# Reading mutations in a minibinder for a bacterial ASCH domain protein

The target is a bacterial ASCH domain-containing protein, possibly a single domain of it.

Target sequence: MKLPKLVKDFWEKFCLANPEVKKDEDYQVWNFGDSHKLADELYKLVLEGKKTATASLVWENEDDPTNAPILNGYSIVTDFDGNPKCVIKTTEIKIKPFNEVDELFAAKEGEGDLSLRYWKEAHLKYFTRKCQELGKQPSEMMLVVCEEFKLLYPKPK

Starting binder, 84 residues: DLSEDHNRFIREAHRASDDELEDLLESFRRKLRRLARRAAKGLTPEEVEAYEARLDAYEDAFAYAIRVIKAGRRSPHRSSRERR

Co-folded model of the target and the binder:
């Protein structure tokens, strides 16, 4: 299967359902997490309306800032294999130290019991893996890109 | 509050032209210098050190945000990195 065609076809279906969006509008394509299981769990939370936020490290995009989240930008979120699952639009971007992520943002991520404690445990594990890949040391002061978004397609219930 | 001020500066940066972005960065740096001087008057040396590390983090965050905004205006991308 040719993944670029699947993504393009999904975008065209989205545009048919949302004619206010220009067909040649720019969008990003990416998956949640770093495994099949995590990617599946997280995009399903978006489809269920439970996840309206996502996080990444500044360090992950320092080499090429064009990979960073784009305010008011569209994204096609895929599963880990690249199959498109939804279209979201980024509504807010904040950057803050890891130890300053708050309860409101953690709840918007939609994971576990929605607590900040759960969020910190899960993200410290995930970000530690990213830091190892990047040759960085995890730190409570490491900068987190806090992205909020809304689900546009499939239309939310 | 430093976090809320930072958020306001990021929102303003998204509305600003490329020419205005350097002025915004210098404006944010001036605010950080004022905060650092105020902290030196009211805190212990350990507290000042921690607060200055926090100010440095927010300066780095805003400088990064400026780079991202400029890059997005020049070279929009269709592919991106994973997020959690």
């Amino acid at each position: 299967m040719k993944l670029p065609k699947l993504v393009k076809d999904f975008w065209e279906k989205f545009c048919l359902a949302n004619p206010e969006v220009k067909k040649d509008e720019d969008y990003q394509v990416w998956n949640f997490g770093d495994s099949h299981k995590l990617a599946d769990e997280l995009y399903k939370l978006v489809l269920e309306g439970k996840k309206t936020a996502t996080a990444s490290l500044v360090w992950e995009n320092e080499d090429d800032p064009t990979n960073a989240p784009i305010l008011n930008g569209y994204s096609i979120v895929t599963d880990f294999d690249g199959n498109p699952k939804c279209v979201i639009k980024t509504t807010e971007i904040k950057i803050k130290p890891f130890n300053e992520v708050d309860e409101l943002f953690a709840a918007k991520e939609g994971e576990g019991d929605l607590s900040l404690r759960y969020w910190k445990e899960a993200h410290l594990k995930y970000f530690t893996r990213k830091c190892q890949e990047l040759g960085k040391q995890p730190s409570e002061m490491m900068l987190v890109v806090c992205e909020e978004f809304k689900l546009l397609y499939p239309k939310p219930k | 509050d430093l976090s809320e001020d930072h958020n306001r500066f990021i929102r303003e940066a998204h509305r600003a032209s490329d020419d205005e972005l350097e002025d915004l960065l210098e404006s944010f740096r001036r605010k950080l210098r004022r905060l650092a001087r105020r902290a030196a008057k009211g805190l212990t040396p350990e507290e000042v050190e921690a607060y200055e590390a926090r100010l440095d983090a927010y300066e780095d965050a805003f400088a990064y945000a400026i780079r991202v905004i400029k890059a997005g205006r020049r070279s929009p991308h269709r592919s991106s990195r994973e997020r959690r």

The binder rests its first and third helices against the target, around target residues K94, I95 and E100. Its arginine-rich tail runs alongside target V29 to G33, forming backbone hydrogen bonds, and ends near target E111 and Y126. All structures and binding effects here come from computation, not experiment.

Each variant is made from the parent sequence, the best design so far, and compared with it. Mutations always refer to the binder.

## 1. N7W and H77L

Binder N7, in the first helix, touches target K94, and H77, in the tail, touches target T66. Do N7W and H77L together improve binding?

Prediction: No, they make it much worse, and both are dropped. The variant has no reliable placement on the target. Tryptophan may be too bulky, but neither mutation can be singled out.

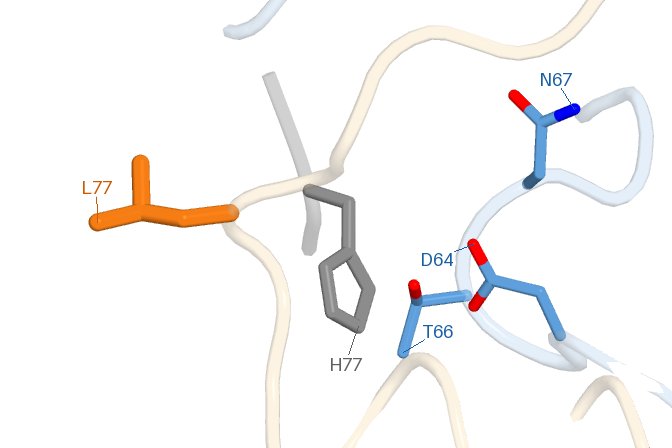
H77L near target D64, T66 and N67, with the old side chain gray, the new one orange and target residues blue. Throughout, dashed lines are the polar contacts of just the one model drawn; the discussion ignores those that don't recur across predictions.

## 2. S80D

Tail residue S80 lies against target Q28 and W30 and hydrogen-bonds to the backbones of target V29 and N67. If S80D were made, would binding suffer?

Prediction: Yes, binding would suffer, so serine stays. Aspartate only grazes target N67. It probably fits poorly because it is larger and cannot donate a side-chain hydrogen bond to a backbone carbonyl.

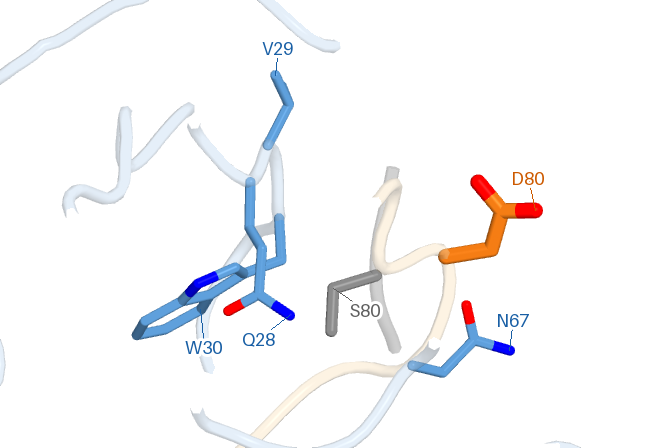
S80D with target Q28, V29, W30 and N67.

## 3. R54Q and R83I

Binder R54, in the third helix, forms a salt bridge with target E100. Tail residue R83 forms one with target E147 and lies against target W30. Could R54Q with R83I give a tighter hold?

Prediction: No, a far looser hold, and the pair is discarded. No dependable complex emerges. Losing positive charge opposite these glutamates is a plausible cause, though each mutation's share is unknown.

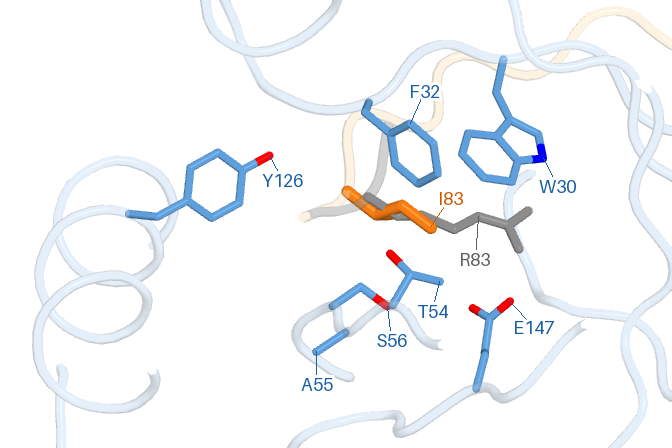
R83I with target residues including W30, T54 and E147.

## 4. Y58H

Binder Y58, in the third helix, rests against target P97 and E100 and hydrogen-bonds to the latter. Assume Y58H is introduced. Is binding predicted to drop?

Prediction: Yes, steeply, so tyrosine stays. The binder's position becomes uncertain. Histidine is aromatic but shorter, and probably cannot both cover the proline and reach the glutamate.

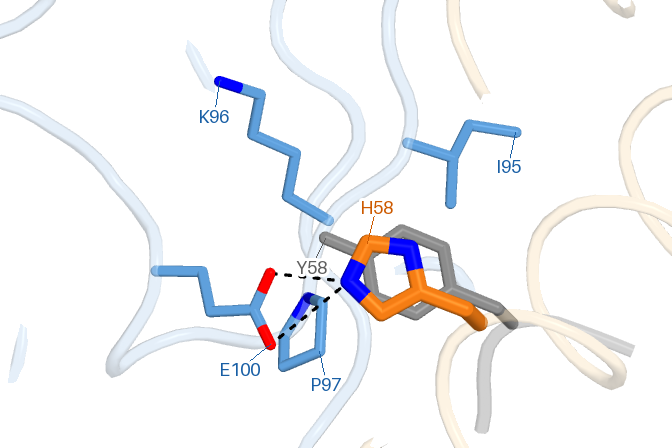
Y58H beside target I95, K96, P97 and E100.

## 5. R54N and D60Y

Binder R54 pairs with target E100, while D60, further along the same helix, only brushes target L143. Would you keep a variant with R54N and D60Y, or drop it?

Prediction: Drop it; binding suffers. N54 touches target M141 and has no salt bridge, while Y60 contacts and hydrogen-bonds to target E62. The lost charge pair may outweigh the new contact, but this variant cannot separate them.

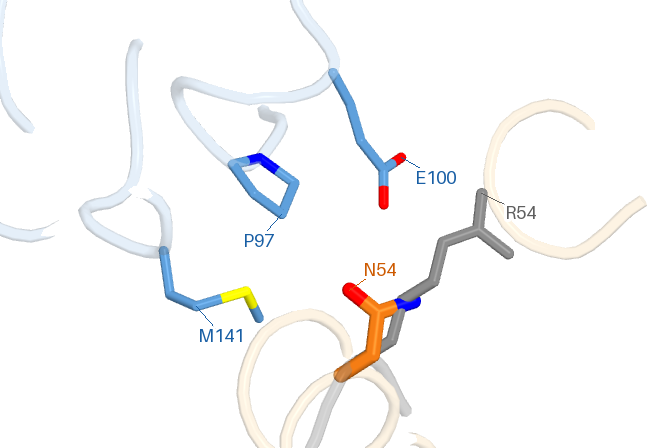
R54N with target P97, E100 and M141.

## 6. D60Y

Here R54 stays and only D60, with its faint contact to target L143, changes. Is D60Y a gain-of-affinity mutation?

Prediction: Yes, affinity improves, and D60Y enters the parent sequence. Y60 lies against target E62 and hydrogen-bonds to it, and binder Y64 now touches that glutamate too. A long, neutral hydrogen-bond donor likely suits this acidic neighbor better than a short acid does. This points to R54N as the liability in variant 5.

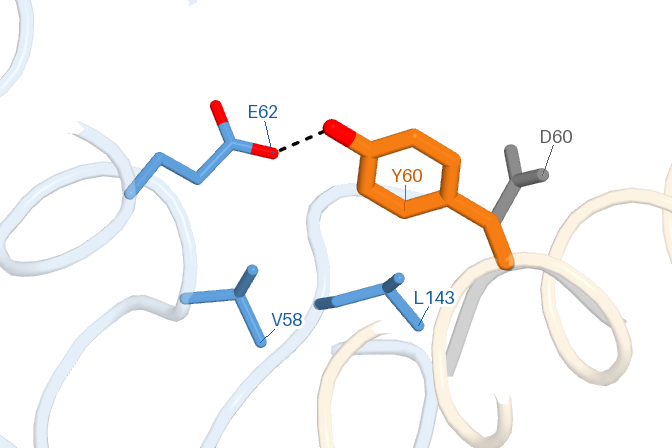
D60Y with target V58, E62 and L143.

## 7. Y58Q

Binder Y58 now touches target K96 as well as P97 and E100. Does Y58Q improve binding?

Prediction: No, it makes binding much worse and is rejected. The model finds no convincing way to seat the binder. Glutamine can donate hydrogen bonds, but apparently that is insufficient without tyrosine's ring and reach.

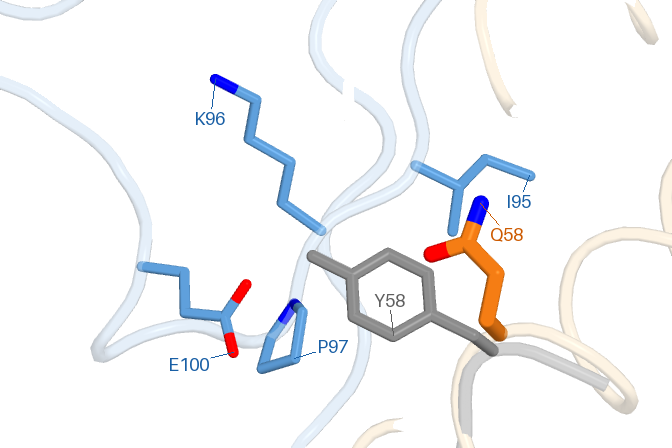
Y58Q beside target I95, K96, P97 and E100.

## 8. E82V and R84Q

In the tail, E82 forms a salt bridge with target K130 but sits near acidic target E60 and E133. R84 pairs with target E111 but sits near basic target R129. If E82V and R84Q were made, would binding suffer?

Prediction: No, it would hold steady, and the parent sequence stands. V82 skims target E60 and N61, while Q84 hydrogen-bonds to target Y126 and keeps a backbone bond to target T54. Attractions and repulsions vanish together and may roughly cancel, though neighboring contacts also shift.

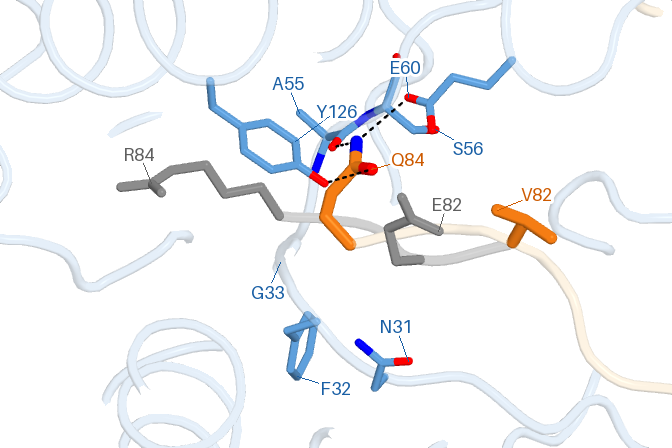
E82V and R84Q with target residues including G33, E60 and Y126.

## 9. R84Y

Binder R84 also lies among target L38, A122, H123 and Y126, with its backbone bonded to target K51, T54 and A55. Could R84Y give a tighter hold?

Prediction: No, the hold stays similar, so arginine remains. Tyrosine occupies much the same pocket, hydrogen-bonds to target E111 and preserves the backbone bonds. Together with variant 8, this suggests that the backbone matters more here than the charge.

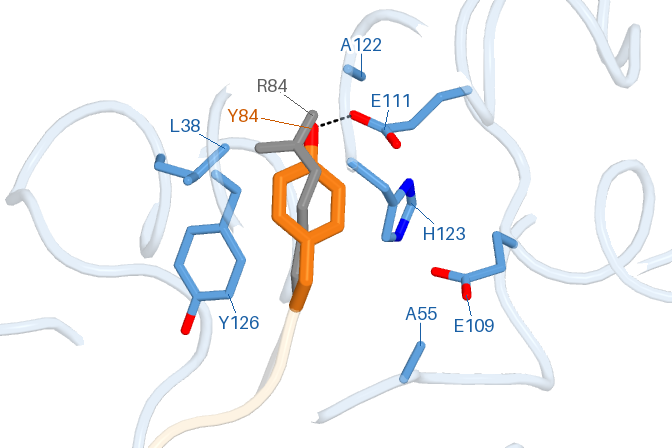
R84Y with target residues including L38, E111, H123 and Y126.

## 10. E52R and H77P

Binder E52, in the third helix, has no lasting contact with the target. H77 now touches target D26 and Y27. Assume E52R and H77P are introduced. Is binding predicted to drop?

Prediction: No, it stays level, and neither is adopted. R52 also leaves the target alone, while P77 meets target D26, Q28 and I70. One set of loop contacts seems to replace another of similar value.

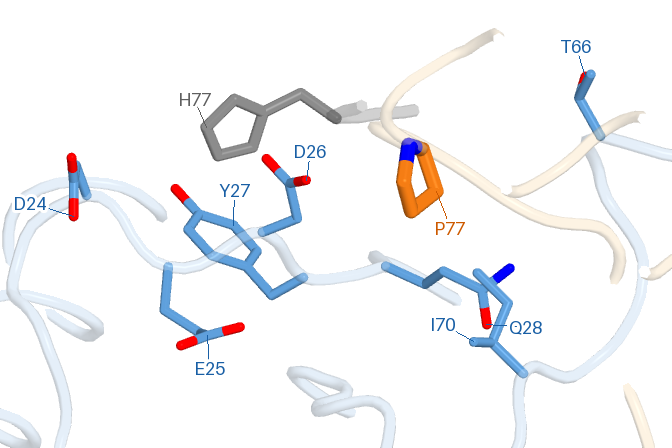
H77P with target residues including D26, Y27, Q28 and I70.

## 11. A61H

Binder A61, in the third helix, nestles against target I95 and L143. Would you keep the A61H variant or drop it?

Prediction: Drop it; binding suffers badly. No trustworthy bound arrangement appears. A methyl group suits this hydrophobic spot, where a larger, polar ring probably keeps the helix from settling.

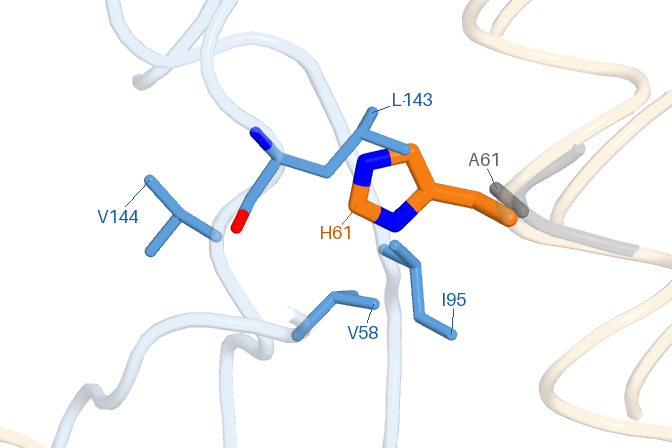
A61H overlaid on the parent sequence's pose, with target V58, I95, L143 and V144.

## 12. I10M

Binder I10, in the first helix, makes only glancing contact with target I93. Is I10M a gain-of-affinity mutation?

Prediction: No, affinity is about unchanged, and isoleucine stays. Methionine reaches both target I93 and I95. The added hydrophobic contact brings no clear benefit, and the contacts alone do not say why.

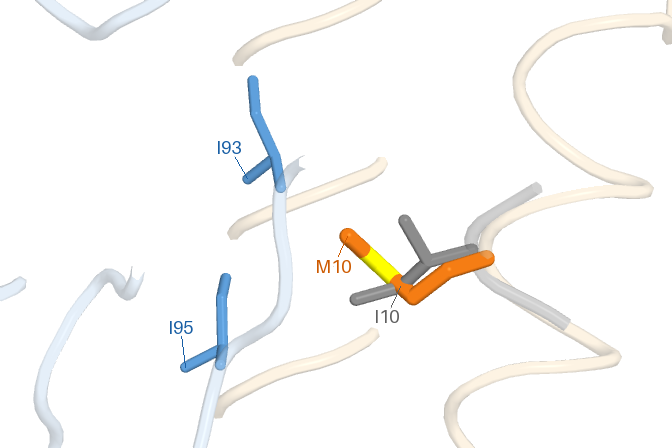
I10M with target I93 and I95.

## 13. V68S and G72R

Near the end of the third helix, binder V68 touches target A68, while G72 makes no consistent target contact. Do V68S and G72R together improve binding?

Prediction: Yes, and both join the parent sequence. S68 only brushes target P65 and A68. R72 forms a salt bridge with target D26, hydrogen-bonds to target Q28 and the backbone of target A68, and lies against target T66 and I70. Arginine's reach and charge likely drive the gain, although neither mutation is tested alone.

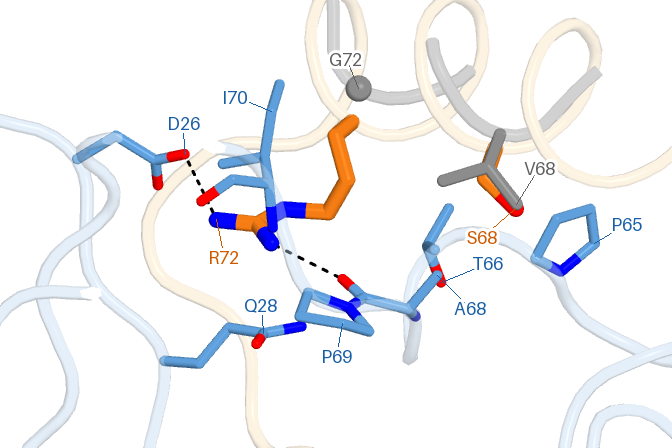
V68S and G72R with target residues including D26, Q28, A68 and I70.

## 14. S3A

Binder S3, early in the first helix, just grazes target K96. If S3A were made, would binding suffer?

Prediction: No, it would hold steady, and the parent sequence is unchanged. Alanine makes a similarly faint contact with target E100. This position appears too peripheral for a small change to matter.

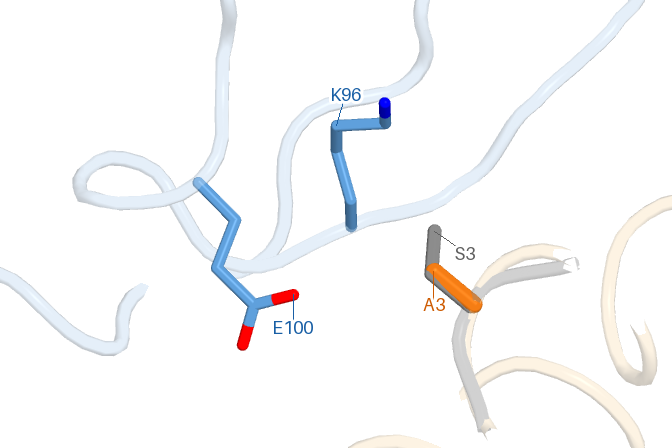
S3A near target K96 and E100.

## 15. Y58M

Binder Y58 still spans target K96, P97 and E100, with its hydrogen bond to the glutamate. Could Y58M give a tighter hold?

Prediction: No, a far looser hold, so tyrosine stays. Methionine makes no sustained target contact, and nearby binder A61 loses touch with target L143. With histidine and glutamine also faring poorly, the site seems to favor tyrosine's combination of ring, length and hydroxyl.

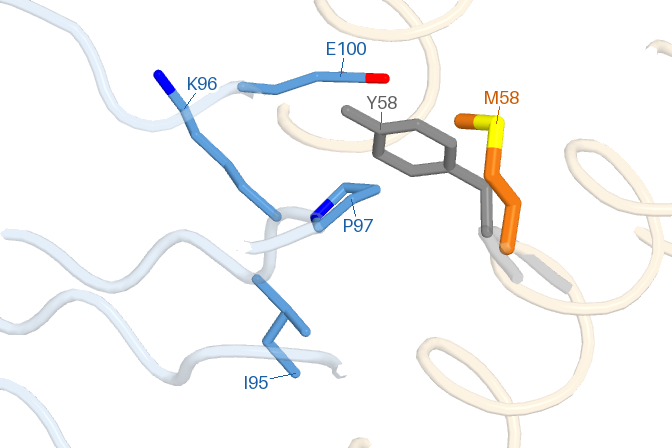
Y58M beside target I95, K96, P97 and E100.

## 16. H77P

In the current parent sequence, H77 touches target D26 and Y27, and its backbone hydrogen-bonds to that aspartate. Assume H77P is introduced alone. Is binding predicted to drop?

Prediction: No, it stays level, and the mutation is not carried forward. Proline keeps the contact with target Y27 but loses the hydrogen bond. As in variant 10, histidine seems dispensable here.

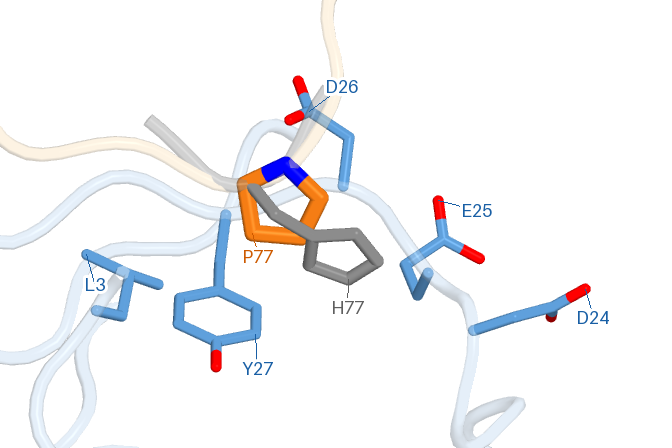
H77P with target L3, D24, E25, D26 and Y27.

## 17. R54N

Binder R54 retains its salt bridge with target E100. Would you keep a variant with only R54N, or drop it?

Prediction: Drop it; binding suffers greatly. N54 makes only light contact with target P97, E100 and M141, and binder Y58 loses its contact with target K96. A short, neutral amide evidently cannot replace the long, charged side chain, consistent with variants 3 and 5.

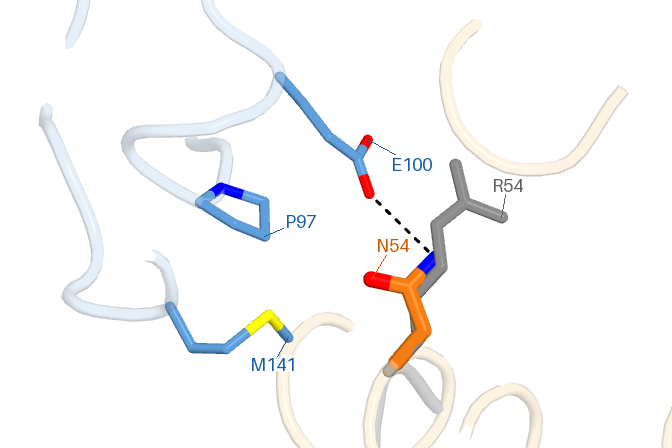
R54N with target P97, E100 and M141.

## 18. Y64M

Binder Y64, in the third helix, lies against target V58, N61, E62 and I95. Is Y64M a gain-of-affinity mutation?

Prediction: No, it sharply reduces affinity and is rejected. Methionine keeps the other neighbors but loses target I95, and binder R54 and Y58 lie less closely against target E100. The broad ring probably helps seat the whole helix.

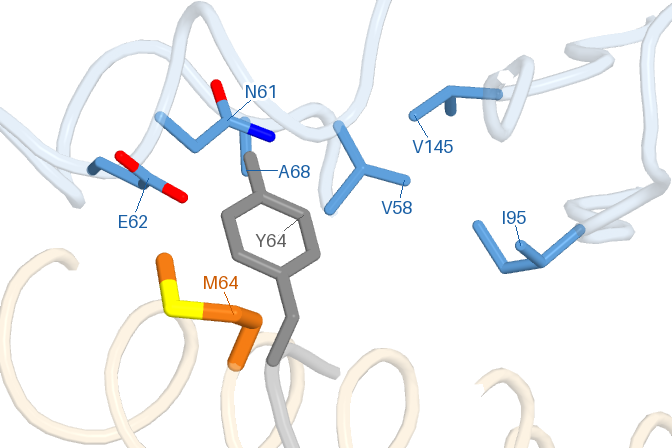
Y64M with target residues including V58, N61, E62 and I95.

## What this target wants from a binder

The best design is variant 13, which carries D60Y, V68S and G72R. It is predicted to bind far better than the starting design, with a confidently modelled interface.

Final sequence: DLSEDHNRFIREAHRASDDELEDLLESFRRKLRRLARRAAKGLTPEEVEAYEARLDAYEYAFAYAIRSIKARRRSPHRSSRERR

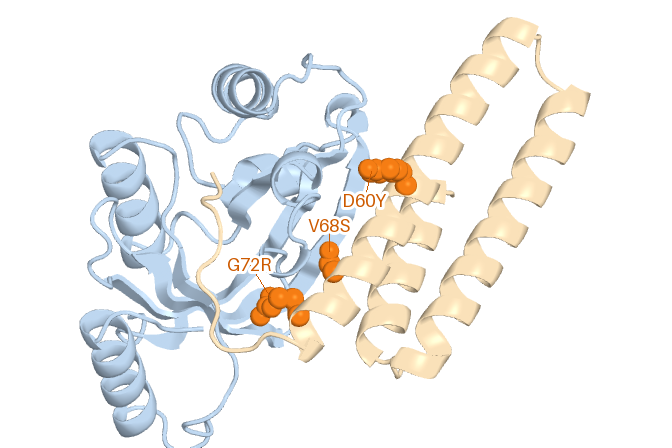
The final complex, with the target pale blue, the binder pale orange and side chains that differ from the start as orange spheres.

The predictions favor an interface carried by the binder's third helix. It needs a long, positive side chain at 54 and tyrosine at 58, both facing target E100. A small residue at 61 and a broad aromatic ring at 64 suit the hydrophobic surface around target I95. Tyrosine at 60 engages target E62, and arginine at 72, tested only alongside serine at 68, reaches target D26 and Q28.

In the tail, the predictions favor serine at 80 and preserving the backbone hydrogen bonds. R83, paired with target E147, is prudent to keep, though it is never changed alone. Binder positions 3, 10, 52, 77, 82 and 84 accept at least some changes with little predicted effect.

The changes to avoid, on these predictions, are neutralizing R54, replacing Y58 or Y64, crowding position 61 and placing an acid at 80.